A tryptophan flanked by charged side chains marked the helical site examined on the target, a toxin from Cytophagales (the sequence may represent a single domain). An 87-residue minibinder was varied against this site, and each candidate was compared with the template, meaning the best design up to that point. All structures and effects on binding were predicted by computer, and none was measured.

Target sequence: MHNYYISEKALEDLENIWEYTDKQWSRQQANLYLEIIFAAIELISEDPLKNKEYKKLKRKYRASRVKSHVIFYLLTETGIIEIIRILHKSMDLNDKFE

Starting binder sequence: QKKEKKEEEERREEARLYIIFMALKHQFNQAIRAGKNDGDPEEFEEALKQIQKKLIELLKKVKDEELKEKILEVLKYIKFILKKVSQ

Backbone model:
Amino acid sequence: MHNYYISEKALEDLENIWEYTDKQWSRQQANLYLEIIFAAIELISEDPLKNKEYKKLKRKYRASRVKSHVIFYLLTETGIIEIIRILHKSMDLNDKFE
Amino acid sequence: QKKEKKEEEERREEARLYIIFMALKHQFNQAIRAGKNDGDPEEFEEALKQIQKKLIELLKKVKDEELKEKILEVLKYIKFILKKVSQ
Repeated sequence: MHNYYISEKALEDLENIWEYTDKQWSRQQANLYLEIIFAAIELISEDPLKNKEYKKLKRKYRASRVKSHVIFYLLTETGIIEIIRILHKSMDLNDKFE
Repeated sequence: QKKEKKEEEERREEARLYIIFMALKHQFNQAIRAGKNDGDPEEFEEALKQIQKKLIELLKKVKDEELKEKILEVLKYIKFILKKVSQ
């Protein structure tokens, strides 16, 4: 079991996901979708090396798909997981990472 | 226009409060699993007390009744566990 923290950008991503889902469907669906995302984060924390590296970017991000989104994270040298971004599958990734 | 901006701010605050709850709920679940796996009893109790404190503070900010009920449910579980470990 690895500790994790959520970057400020990933927090903004989560806020945007919740707001969009709430506007398009309902508060209940927005809450449910966040629960699904956090469950996916928990699975990452149990086995962070299970997901393959996303090698098309300058940094060695790992990616885990959840519904219509992808969780991008790094495993630090100390074994802590950084949740970097949570982006829609259809997004152009080239301008979302540094 | 100003009314729309205020409504967006309120909706974003609601999202932030729910995200904070989800992070605390996840931390609670992690603490429970660590306690089951022969973790340090003092670290376990302290982790639960810190989560409890943060949930109580969060409850004071929340206006959504459904979220309040979710927070109270986790708080009841924490209170039950803390009573058992302190006896």

## Candidate 1: R16E

Binder R16, in the first helix, formed a salt bridge with target E15 and was replaced by glutamate. The predicted effect was negative. The complex could not be modelled reliably, but the likely cause was that an attraction to E15 had become a repulsion between two carboxylates.

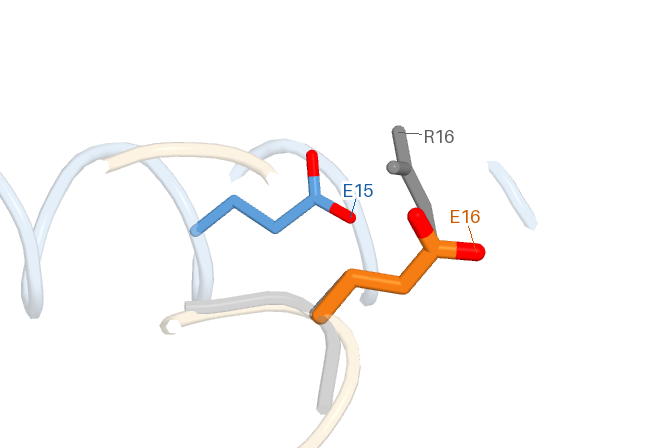
R16E beside target E15, with the old side chain in gray, the new one in orange and the target residue in blue. Each close-up shows one of several predicted models, with close polar atoms joined by dashes; some don't hold up in repeat predictions, and the text doesn't count them.

## Candidate 2: H26F

H26F exchanged a binder histidine that lay against target Y4 and E42 for phenylalanine. Its predicted effect was neutral, and the template was kept. The new ring had the same partners, suggesting that either flat side chain could fill this space. Elsewhere, binder R11 lost its packing against target E19 and K23.

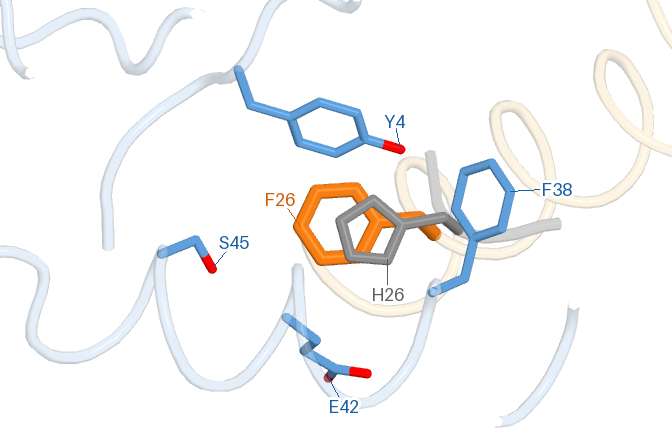
H26F with target Y4, F38, E42 and S45.

## Candidate 3: M22Q

Binder M22, which rested on target E35 and F38, became glutamine. This replacement had a negative predicted effect. Glutamine retained only F38, and contacts shifted elsewhere, with several gained but the salt bridge from binder D64 to target R27 among those lost. A polar amide was probably less suited than methionine to covering the hydrophobic F38 ring.

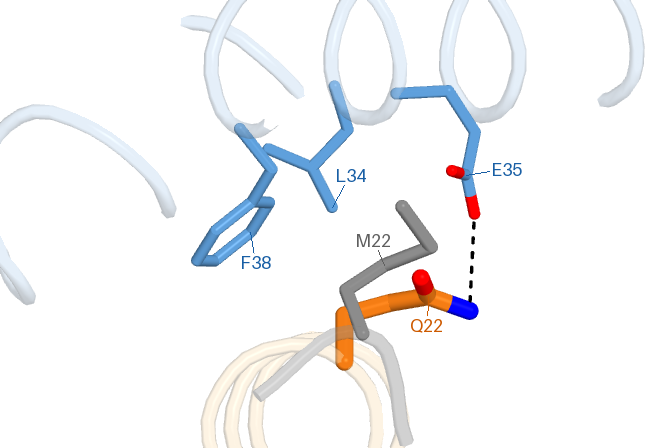
M22Q with target L34, E35 and F38.

## Candidate 4: R11L

Binder R11 touched target E19 and K23 and paired with D22, while lying near the similarly charged R27. Replacing it with leucine was predicted to be neutral, so the template stood. Leucine settled against target W18, and binder H26 gained a hydrogen bond to target E42, whereas binder D64 lost its salt bridge. Hydrophobic contact and relief of repulsion may have offset the lost ion pairs.

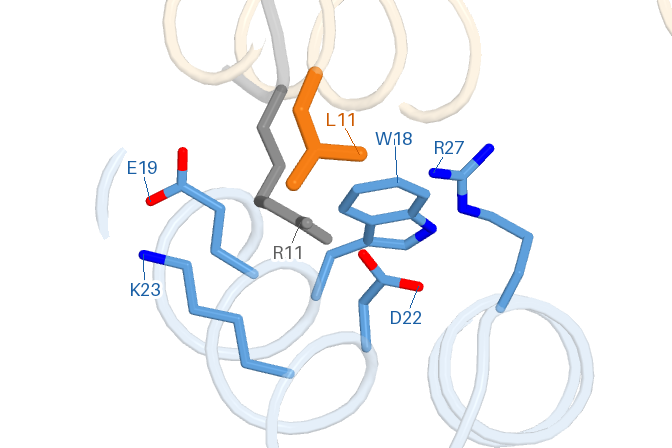
R11L with target W18, E19, D22, K23 and R27.

## Candidate 5: A23F

A23F enlarged a binder alanine that only grazed target F38. The predicted effect was neutral, and the replacement was not adopted. Phenylalanine reached target Y4, I6 and F38, indicating room for a ring, although these contacts did not explain the absence of a benefit.

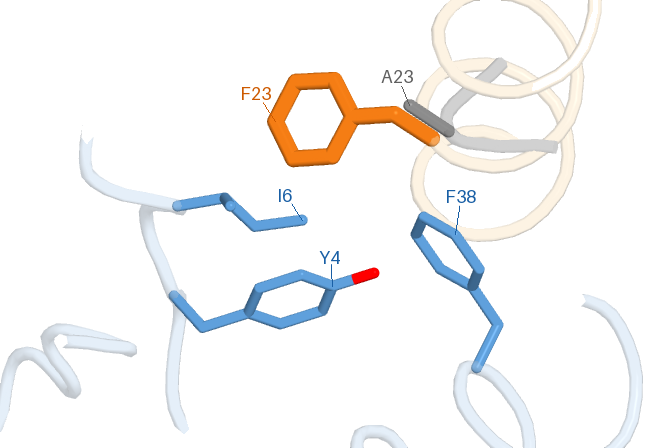
A23F with target Y4, I6 and F38.

## Candidate 6: H26K

Lysine took the place of binder H26, the ring lying against target Y4 and E42. Here the predicted effect was negative, and no dependable binding geometry emerged. Since phenylalanine had been tolerated, ring packing appeared to matter more than offering E42 an opposite charge on a flexible chain.

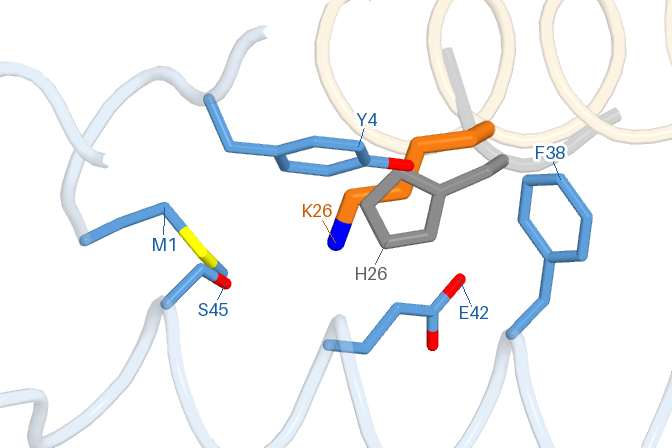
H26K with target M1, Y4, F38, E42 and S45.

## Candidate 7: R11L, R12E, R33K and E66D

This candidate combined R11L, R12E, R33K and E66D. In the template, binder R11 formed a salt bridge with target D22, binder R12 with target E15 and E19, and binder R33 with target E42; binder E66, in the third helix, had no consistent partner. The combined predicted effect was negative. The binder could not be placed with confidence. Charge reversal at position 12, beside two target glutamates, was a plausible cause but was not tested alone.

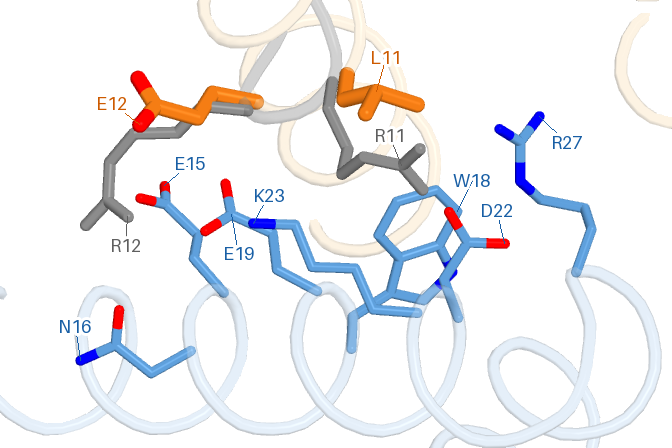
R11L and R12E with target E15, N16, W18, E19, D22, K23 and R27.

## Candidate 8: I19G

I19G removed a binder side chain that nestled against target L14, E15 and L34. A strongly negative predicted effect followed, with no reliable model of the complex. Glycine probably left hydrophobic surface uncovered, and its flexibility may also have weakened the binding helix.

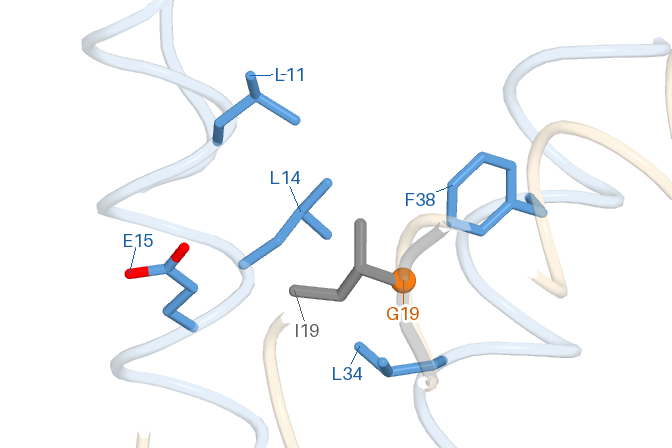
I19G, laid onto the earlier design's pose, with target L11, L14, E15, L34 and F38.

## Candidate 9: R12I

Binder R12 formed salt bridges with target E15 and E19 and a hydrogen bond with N16. Its replacement by isoleucine was negative in predicted effect. The new contacts were uncertain, but isoleucine could supply none of those polar interactions, suggesting that this acidic patch favored a basic partner.

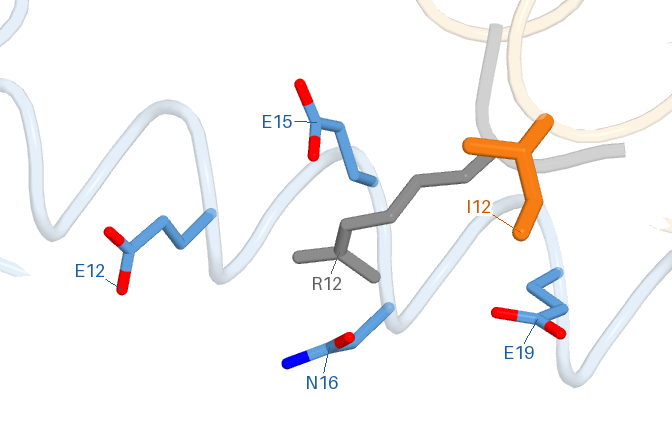
R12I with target E12, E15, N16 and E19.

## Candidate 10: E14L

Binder E14, which lay against target W18 and paired with R27, was changed to leucine. The predicted effect was positive, and this candidate became the template. Leucine packed against both residues, so a nonpolar cover for the tryptophan was apparently worth more than the salt bridge. Binder Y18 also switched its hydrogen bond from target E35 to N31, and binder M22 reached target L34.

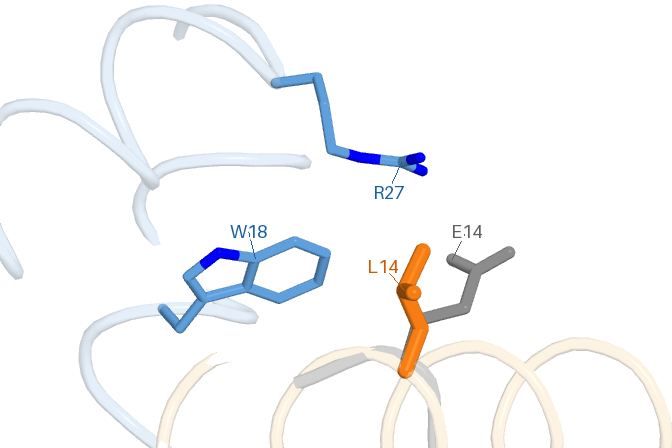
E14L with target W18 and R27.

## Candidate 11: R33K

R33K altered a binder arginine that touched target M1 and formed a salt bridge with E42. Against the E14L template the predicted effect was neutral, and arginine was retained. Lysine gave up M1 but paired with both target E42 and E46, seemingly an even exchange.

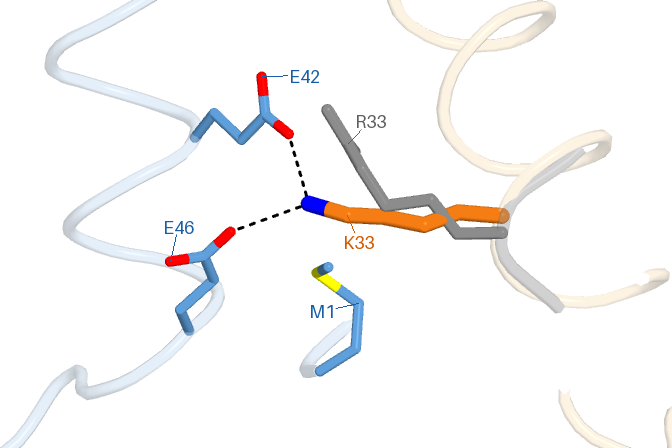
R33K with target M1, E42 and E46.

## Candidate 12: I19V

I19V removed one carbon from the binder side chain contacting target L14, E15 and L34. The predicted effect was strongly positive, and I19V joined E14L in the template. Valine kept target L14 and E15 but lost L34, while binder K25 gained a salt bridge with target E35. The contacts alone did not explain so large a gain. Given the glycine result, the position may have needed some hydrophobic bulk, with valine letting the helix seat better than isoleucine.

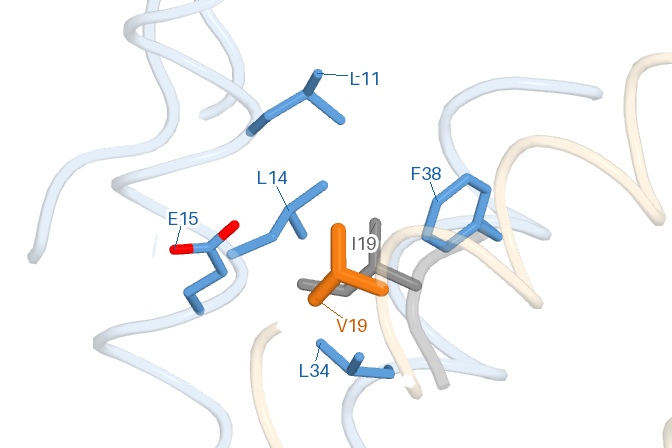
I19V with target L11, L14, E15, L34 and F38.

## Candidate 13: E8K, L14I, R16G and E66D

E8K, L14I, R16G and E66D were introduced together. Beforehand, binder E8 paired with target K23, binder L14 covered target W18 and R27, binder R16 rested on target E15, and binder E66 brushed target R27 and N31. The set had a strongly negative predicted effect and was discarded. Isoleucine preserved both partners, but the new lysine, glycine and aspartate only skimmed target E19, E15 and N31, respectively. Binder R12 gained a backbone hydrogen bond with target E19. Lost contacts and a glycine within the helix may have contributed, though no single cause was isolated.

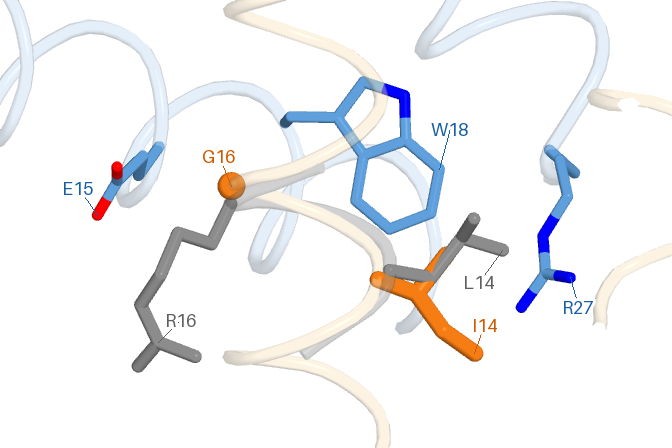
L14I and R16G with target E15, W18 and R27.

## Candidate 14: E8K, R16K, A23H and Q30M

E8K was next combined with R16K, A23H and Q30M. In the template, binder E8 paired with target K23, binder R16 touched target E15, and binder A23 grazed target F38. Binder Q30 lay against target Y4 and hydrogen-bonded to its backbone. The joint predicted effect was positive, and all four replacements entered the template.

Binder K8 made only slight contact with target E19, and binder K16 stayed on target E15. The histidine reached target Y4, I6 and F38, while the methionine lay across target H2, Y4 and E42. Among other shifts, binder R33 added a salt bridge with target E46, and binder L14 lost target R27. Broader packing around target Y4 was a plausible explanation, but no individual replacement could be credited.

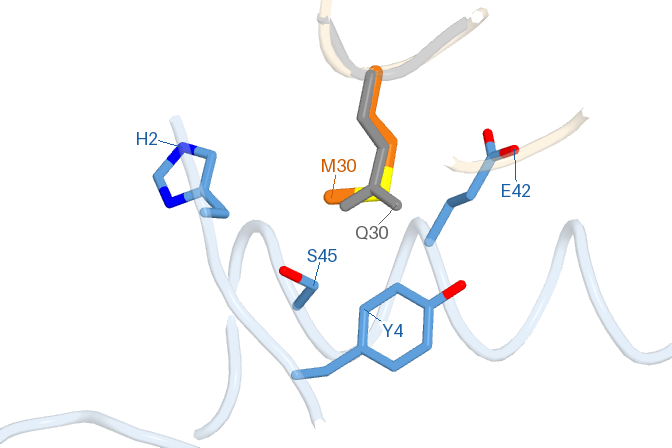
Q30M, with the old binder laid onto the new pose, beside target H2, Y4, E42 and S45.

## Candidate 15: A31Y

Binder A31, in marginal contact with target M1, was replaced by tyrosine. With a negative predicted effect, the candidate was set aside. Tyrosine found no stable partner, and although some contacts formed elsewhere, binder M22 lost target N31 and binder D64 lost target R27. The bulky ring may have shifted the binder, but the contacts gave no clear explanation.

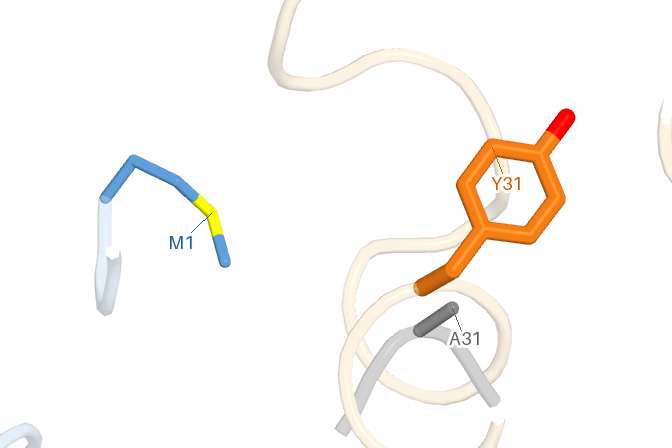
A31Y with target M1.

## Candidate 16: A15R, Y18F, M22D and A34I

This candidate carried A15R, Y18F, M22D and A34I. Binder A15 had sat against target E15 and W18, binder Y18 against target W18 and N31, and binder A34 against target M1; binder M22 had spanned target N31, L34, E35 and F38. The predicted effect was strongly negative, and no trustworthy arrangement was obtained. Crowding by arginine near the tryptophan, or an aspartate beside target E35 and F38, could have been responsible, but the contributions were not separable.

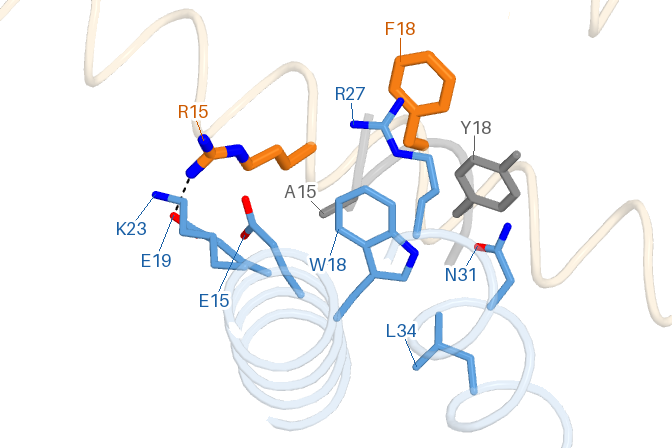
A15R and Y18F with target E15, W18, E19, K23, R27, N31 and L34.

## Resulting design

Candidate 14 was the best design overall, carrying E8K, E14L, R16K, I19V, A23H and Q30M. Relative to the starting binder, their predicted effect was strongly positive, and the interface was modelled with confidence.

Final binder sequence: QKKEKKEKEERRELAKLYVIFMHLKHQFNMAIRAGKNDGDPEEFEEALKQIQKKLIELLKKVKDEELKEKILEVLKYIKFILKKVSQ

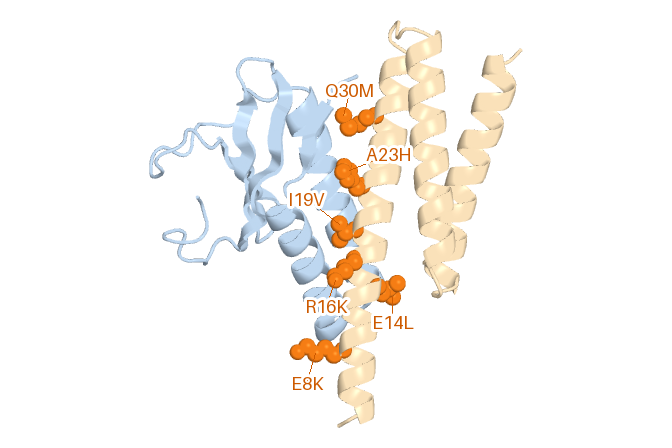
The final complex, with the target in pale blue, the binder in pale orange and side chains that differ from the start as orange spheres.

## Preferences of the target

The predictions favored an interface carried mainly by the binder's first helix, with a hydrophobic center. The clearest preferences were leucine at binder position 14 against target W18, valine at 19 against target L14 and E15, and methionine over glutamine at 22 beside target F38. Binder A15 and Y18 also bordered the tryptophan but were never varied alone.

Around this center, the models favored basic residues facing target acids: arginine at binder position 12 near E19, and arginine or lysine at 16 near E15 and at 33 near E42 and E46. Binder position 26 suited a ring, either histidine or phenylalanine, and position 11 accepted arginine or leucine. Histidine at 23 and methionine at 30, both against target Y4, were favored only as part of a group.

The predictions argued against glutamate at binder position 16, isoleucine at 12, lysine at 26, tyrosine at 31 and, most strongly among single replacements, glycine at 19.